User: What is the target?

Advisor: It is a phage gp6-like head-tail connector protein from Burkholderiales, possibly just one domain of it.

User: Here is the target sequence: MTTLQQAKDHLRVDGDDEDTLIGSMIDAATQAALDYLNLDAIPDPVPAPVEAAILLQVGDLYANREAGGDKQYFTNETYRRLLDPYREMGV

And the starting nanobody, numbered sequentially along its chain: QVQLVESGGGSVQAGGSLRLSCAASGSISSFNFTGWYRQAPGKQRELVAAIFQYGVTRYADFVKGRFTISRDNAKNTVYLQMNSLKPEDTAVYYCKAYTYPWGSGSRVDHYWGQGTQVTVSS

Backbone model:
Amino acid sequence: MTTLQQAKDHLRVDGDDEDTLIGSMIDAATQAALDYLNLDAIPDPVPAPVEAAILLQVGDLYANREAGGDKQYFTNETYRRLLDPYREMGV
Amino acid sequence: QVQLVESGGGSVQAGGSLRLSCAASGSISSFNFTGWYRQAPGKQRELVAAIFQYGVTRYADFVKGRFTISRDNAKNTVYLQMNSLKPEDTAVYYCKAYTYPWGSGSRVDHYWGQGTQVTVSS
Repeated sequence: MTTLQQAKDHLRVDGDDEDTLIGSMIDAATQAALDYLNLDAIPDPVPAPVEAAILLQVGDLYANREAGGDKQYFTNETYRRLLDPYREMGV
Repeated sequence: QVQLVESGGGSVQAGGSLRLSCAASGSISSFNFTGWYRQAPGKQRELVAAIFQYGVTRYADFVKGRFTISRDNAKNTVYLQMNSLKPEDTAVYYCKAYTYPWGSGSRVDHYWGQGTQVTVSS
């Protein structure tokens, strides 16, 4: 099952009409998570909390897709709690 | 199984341009991440630029708009166009890709090229 299909299942999207949009949201959410973690790649093996944080961000981006304006990544307590254990600390 | 082969490196004077290529032996559209890293002597390997599966790009801060990453899925090739080169860009440049299925406990498969030398003279 592809990353796109998992996101579509999470979003409850059945058709293919929004594949390009949702794909770009997956990429953006992944990039944001890596930036927060200070990592170049998703940890191996893939942690469930990291995957959950990416899916939460995709869900937020999708819910706000028609609002216009700035696209903001949420960084609320839930997001931070999911990702903080996996952050790469300096030295 | 998957092989990444870099090309396009060489020597140029400061202000010059080079285009690096990373050709994959398998389908590149299946990679969740393809990117370029560089390593100068005595320094750690550092990310230069990346392109994600659906086309979003990421650049290191030191790039400052000088480099552009792009992908040609039909040729299974990722490119790094490097303009306005500086002596501090001198390094071995490596292509990297990884794939991962979503799912707790899934493995991440990593692929590296052998590297191509870029040398920028003052």

Where is the site?

Advisor: It spans helical target residues, including T3, D27, Q31, D35 and E51, and the loop from D40 to V46. All structures and effects on binding here are computed, not measured.

User: Is Q53E+G55W a stronger or weaker binder than the starting parent sequence?

Advisor: Much weaker, by prediction, with no reliable placement. Both CDR2 positions adjoin target D27, which hydrogen-bonds to the G55 backbone. Glutamate may repel it, and tryptophan may crowd it.

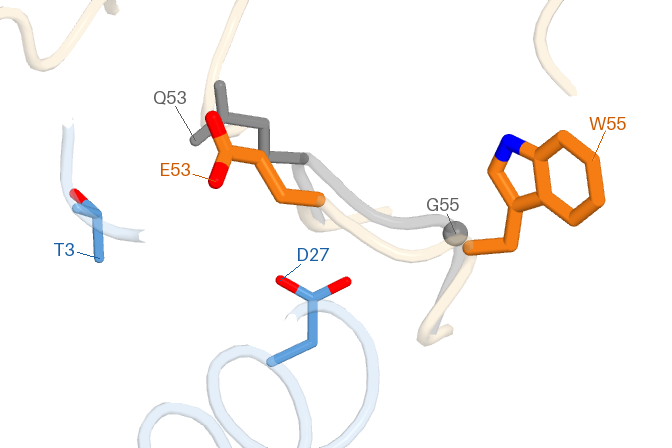
Q53E+G55W overlaid on the parent pose near target T3 and D27, with old side chains gray, new ones orange and target residues blue. Each close-up shows one of several predicted models, with close polar atoms joined by dashes; the text goes by what most predictions agree on, which may be fewer bonds.

User: Does V56N+G103S tighten or loosen the modelled complex?

Advisor: It loosens it greatly, leaving the pose uncertain. The parent's V56 and G103 make backbone hydrogen bonds to target D27 and E51, respectively, and new side chains could distort either.

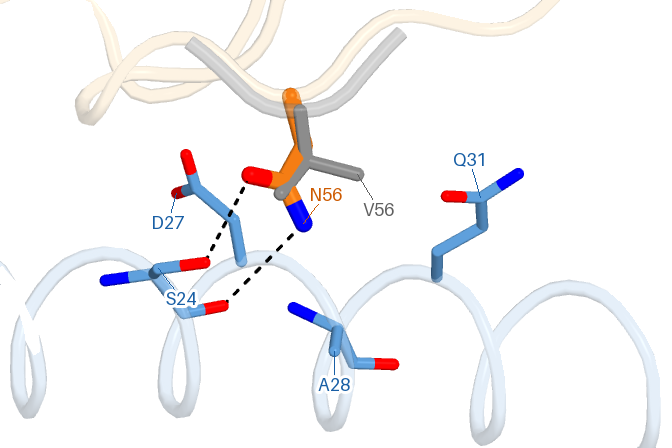
V56N beside target D27 and Q31.

User: Would F52I+G55E compromise the hold on the target?

Advisor: Yes, severely, with no dependable pose predicted. The F52 ring lies across target D27, T30, Q31 and L34. Isoleucine probably covers less, while glutamate brings like charge toward D27.

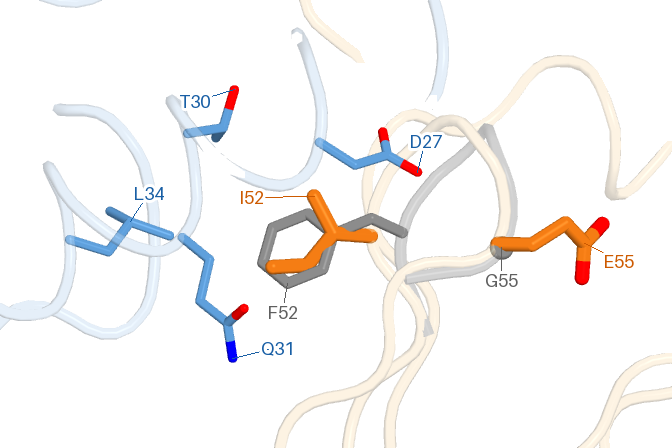
F52I+G55E overlaid near target D27, T30, Q31 and L34.

User: Does binding get worse or better with S104D+G105R?

Advisor: Worse, the model suggests, and placement is unclear. In CDR3, S104 touches target A48 and G105 pairs backbones with target V46, a close fit that may not accommodate charged side chains.

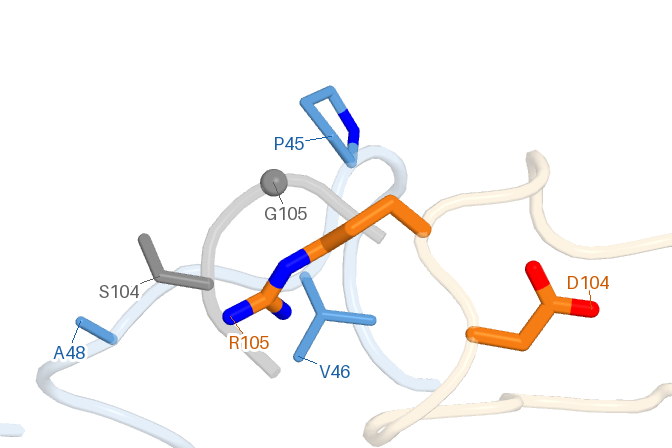
S104D+G105R overlaid near target V46 and A48.

User: Is R58N+G105S stronger or weaker?

Advisor: Far weaker in the prediction, without a settled pose. Asparagine cannot keep R58's salt bridge to target D35, and serine may restrict the backbone that meets target V46.

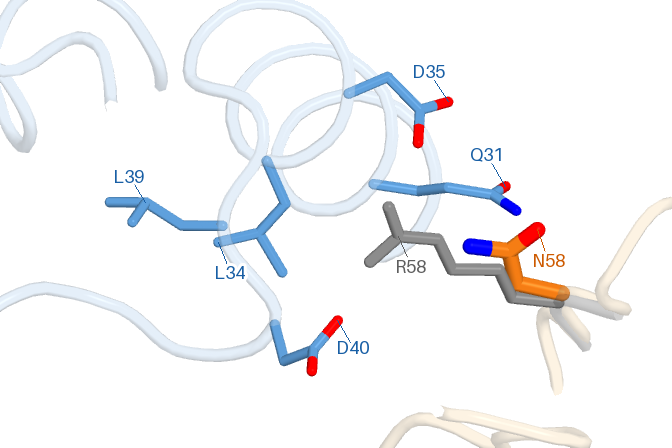
R58N overlaid near target Q31 and D35.

User: Does Y54H+R107N tighten or loosen the complex?

Advisor: The modelled complex loosens sharply and its geometry is doubtful. Y54 rests on target G23 and D27, while R107 only grazes target D44. Histidine's smaller ring may cover the helix poorly.

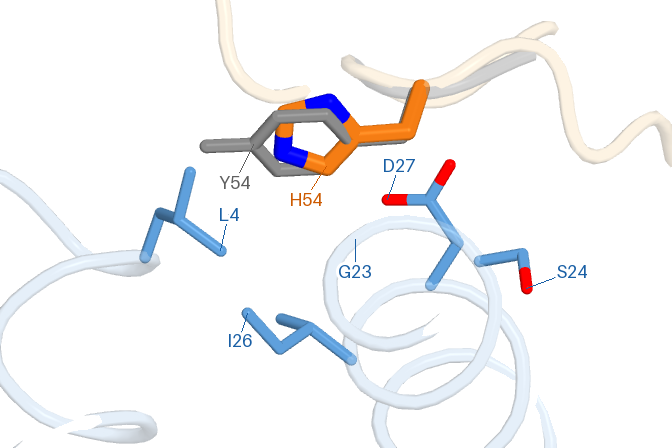
Y54H overlaid near target G23 and D27.

User: Would G103S+S106I compromise the hold?

Advisor: Yes, badly, and no convincing pose is predicted. These positions bond through their backbones to target E51 and V46. Both mutants containing G103S fare poorly, hinting that glycine matters, though neither isolates it.

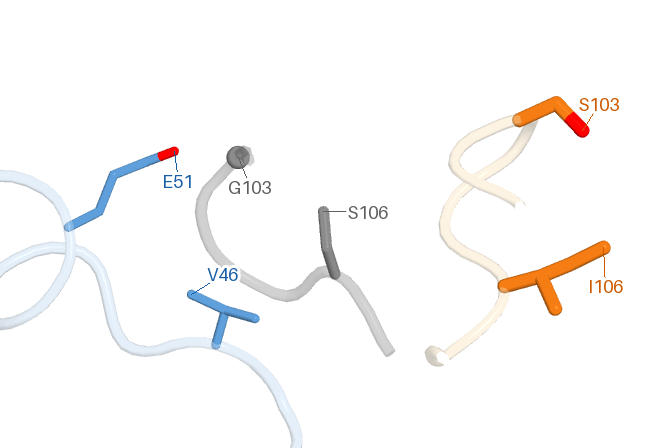
G103S+S106I overlaid near target V46 and E51.

User: Is binding worse or better with N32L+P101L?

Advisor: Much worse, by prediction, with no trustworthy placement. N32 in CDR1 merely brushes target T3, as P101 does target V46, so these contacts explain little.

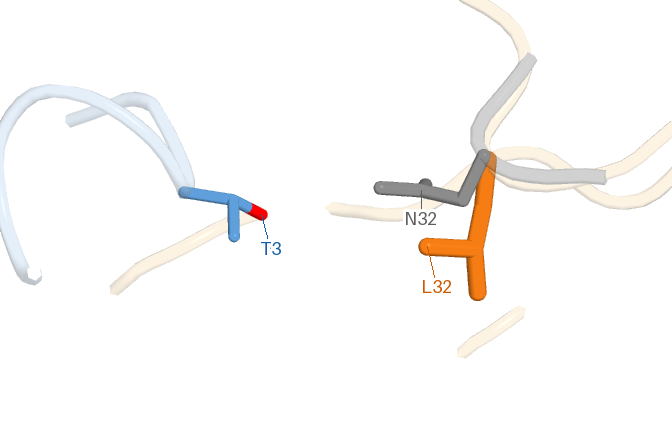
N32L overlaid near target T3.

User: Is R58A+Y98R stronger or weaker?

Advisor: Predicted far weaker, with the pose unresolved. Alanine removes the charge paired with target D35, and arginine replaces a ring resting on target A41. Either could be costly.

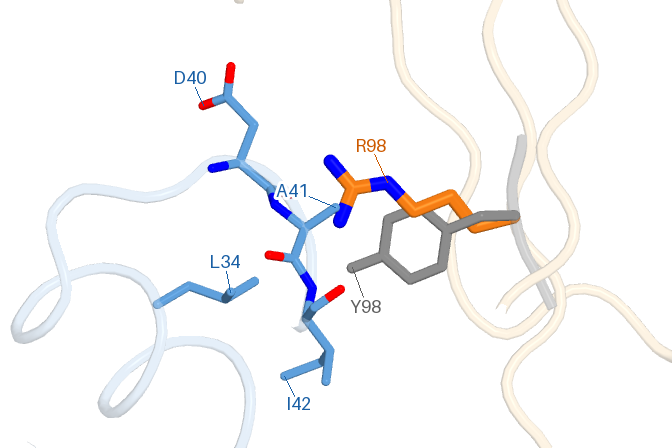
Y98R overlaid near target D40 and A41.

User: Does T57S+Y100M tighten or loosen the complex?

Advisor: It loosens markedly in the model, which finds no firm placement. T57 hardly reaches target Q31, but Y100 leans on target I42, where flexible methionine may substitute poorly for a ring.

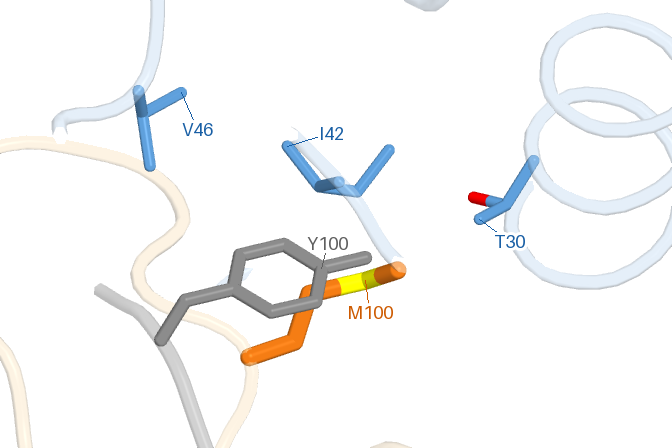
Y100M overlaid near target I42.

User: Would R58K+W102F compromise the hold?

Advisor: Unlikely; the predicted hold tightens, and this mutant becomes the parent sequence. Lysine keeps the salt bridge to target D35. Phenylalanine still nestles among target T3, Q6, E51, I54 and L55, but lacks tryptophan's hydrogen bond to T3, which now bonds to binder N32. Binder S104 leaves target A48. These similar contacts do not clearly explain the gain.

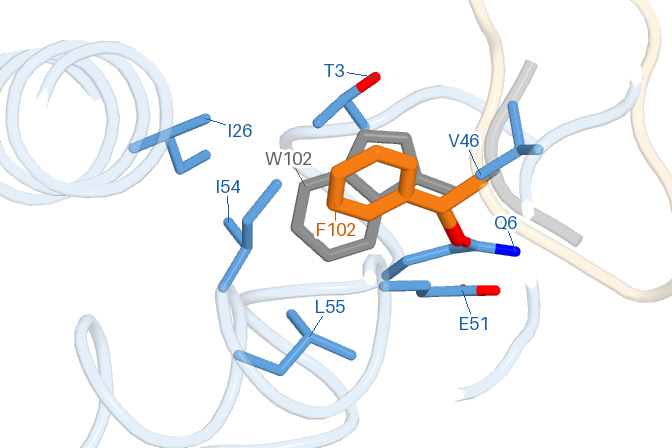
W102F among target T3, Q6, E51, I54 and L55.

User: Is binding worse or better with Q53K+Y54H?

Advisor: Far worse, computationally, with no credible pose. Lysine might complement target D27, which Q53 only skims, but Y54H again shrinks the ring against target G23 and D27. That shared mutation is a plausible suspect.

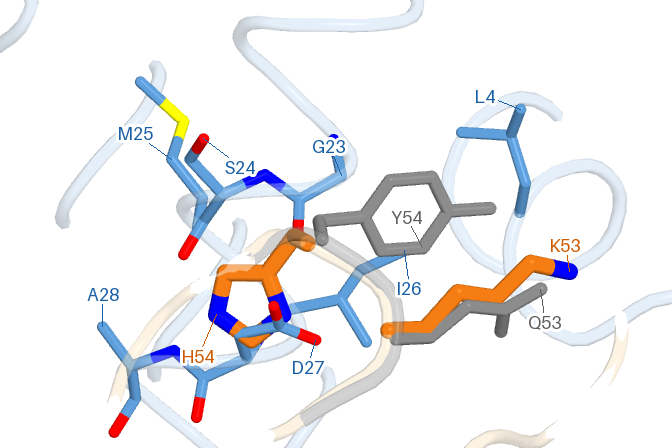
Q53K+Y54H overlaid near target G23 and D27.

User: Is F52L+V56F stronger or weaker?

Advisor: Weaker, as modelled. L52 touches only target D27, giving up T30, Q31 and L34. F56 keeps the backbone bond to D27 and adds contact with Q31. Binder Y37 loses target D40, and binder T57 its backbone bond to Q31. The new ring apparently cannot offset those losses.

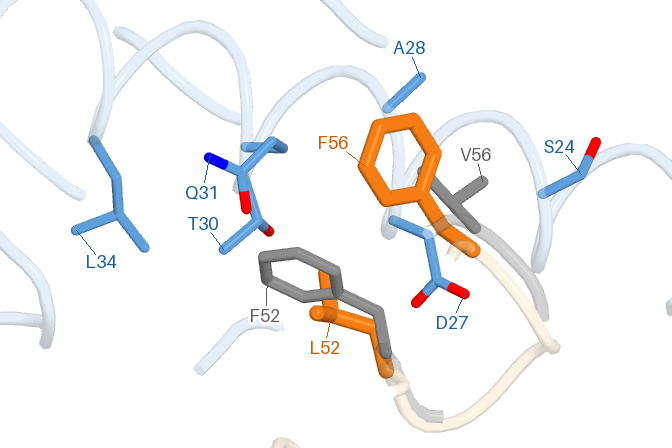
F52L+V56F beside target D27, T30, Q31 and L34.

User: Does F31L+F33K tighten or loosen the complex?

Advisor: It tightens the modelled complex and becomes the parent sequence. Position 31 makes no lasting contact either way. F33 scarcely meets target D40, whereas K33 forms a salt bridge with it and hydrogen-bonds to its backbone, plausibly explaining the gain. Binder Y98 also bonds to D40, and the Q53 backbone to target D27, while T57 loses its bond to target Q31.

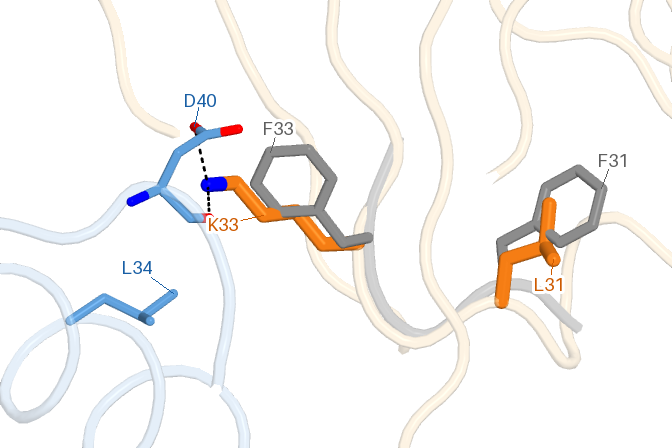
F31L+F33K with target L34 and D40.

User: Would F52W+S106P compromise the hold?

Advisor: Yes, heavily, with no assured pose predicted. Tryptophan may be too large for F52's place on the target helix, and proline lacks the amide hydrogen that may serve S106's backbone pairing with target V46.

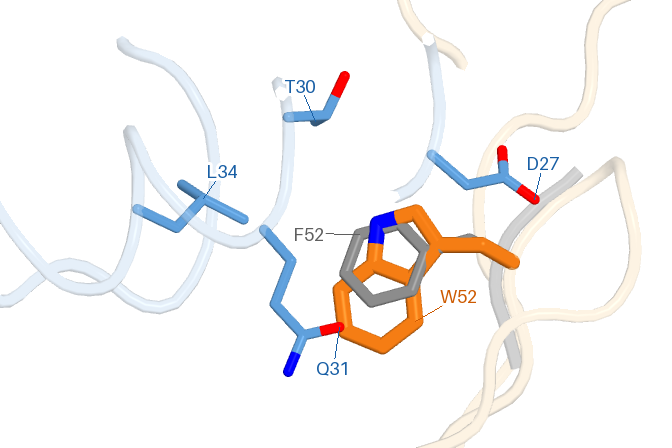
F52W beside target D27, T30, Q31 and L34.

User: Is binding worse or better with Y98I+P101R?

Advisor: Better, by prediction, so both mutations enter the parent sequence. I98 keeps contact with target A41 but drops tyrosine's hydrogen bond to target D40, which gains a salt bridge from binder K96. Where P101 grazes target T3, R101 lies against target M1. Binder F102 and Y100 add hydrogen bonds to the target backbone at M1 and I42, respectively. Binder S106 loses its backbone pairing with target V46, and R107 its salt bridge to target D44. CDR3 seems to resettle, with neither mutation's share isolated.

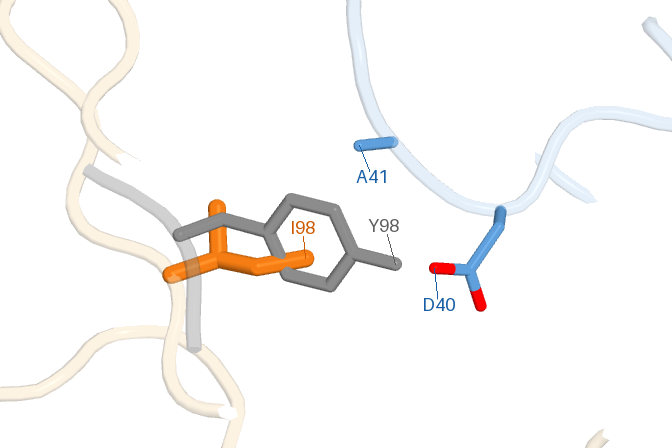
Y98I beside target D40 and A41.

User: Is Q53R+G55Y stronger or weaker?

Advisor: Predicted much weaker, with placement in doubt. Q53 only lightly meets target T3 and D27, while the G55 backbone bonds to D27. Every replacement of G55 accompanies a large loss, suggesting little room there.

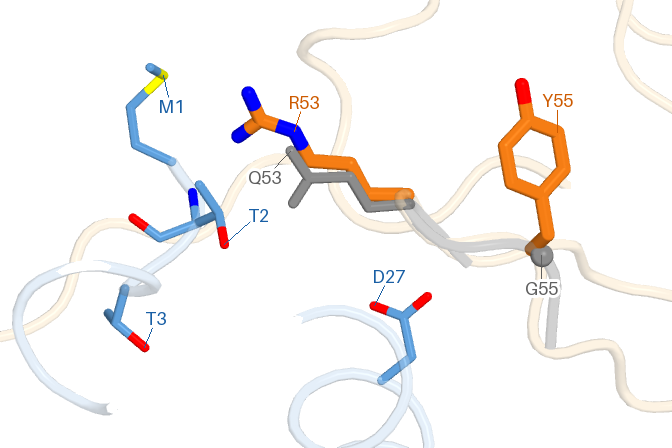
Q53R+G55Y near target T3 and D27.

User: Does Y54N+V108I tighten or loosen the complex?

Advisor: It loosens greatly in the model, leaving no clear pose. Asparagine removes the ring over target G23 and D27, and isoleucine may crowd V108's fit against target I42 and D44.

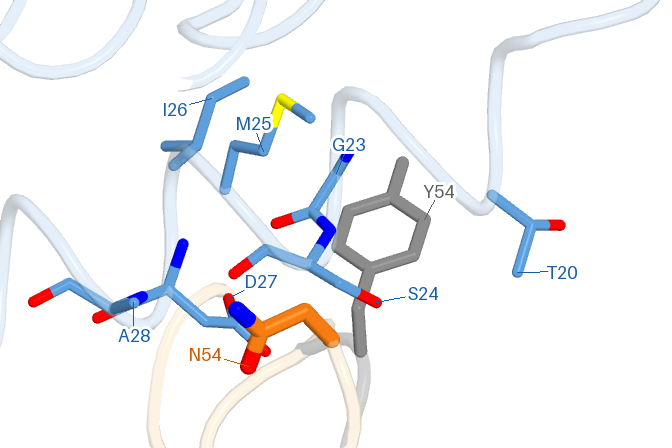
Y54N overlaid near target G23 and D27.

User: Would K33W+V56T compromise the hold?

Advisor: Yes, the predicted hold weakens greatly. T56 keeps valine's contact with target D27 and adds hydrogen bonds, but W33 hardly reaches target D40. Both the K33 and K96 salt bridges to D40 vanish, along with binder hydrogen bonds from Y37 to D40 and N32 to target T3. Binder L47 newly touches D40, but losing the charge pairing probably dominates.

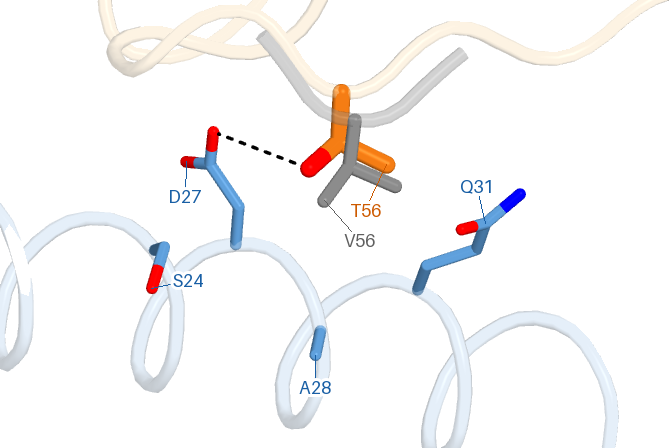
V56T beside target D27 and Q31.

User: Which design is best overall?

Advisor: The one carrying F31L+F33K+R58K+Y98I+P101R+W102F, predicted to bind far better than the start, with a confidently modelled interface: QVQLVESGGGSVQAGGSLRLSCAASGSISSLNKTGWYRQAPGKQRELVAAIFQYGVTKYADFVKGRFTISRDNAKNTVYLQMNSLKPEDTAVYYCKAITYRFGSGSRVDHYWGQGTQVTVSS

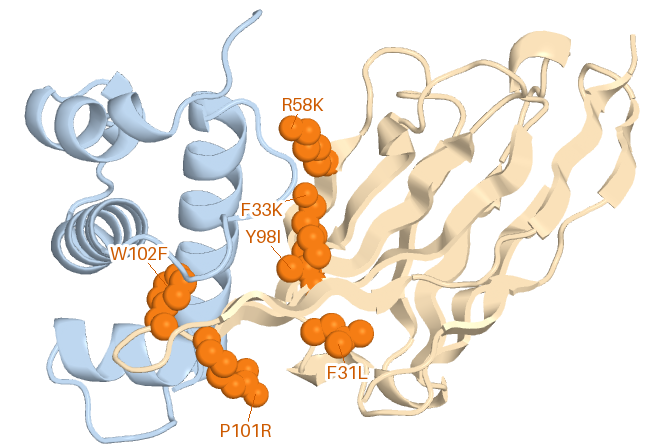
The final complex, with the target pale blue, the binder pale orange and changed side chains as orange spheres.

User: What does this target want from a binder?

Advisor: The predictions favor positive charges facing its aspartates: binder K33 and K96 at D40, and lysine or arginine at 58 for D35. Along the helix around target D27, they favor aromatic F52 and Y54 with glycine at 55. In CDR3, they favor F102 reaching target I54, Y100 and V108 on target I42, I98 on target A41 and R101 on target M1, with small residues at 103 to 106 near target E51 and V46.

They disfavor resizing the rings at 52 and 54, replacing the glycines at 55, 103 and 105, or removing the charges at 33 and 58. Because the mutations come in pairs, each single-position preference remains an inference.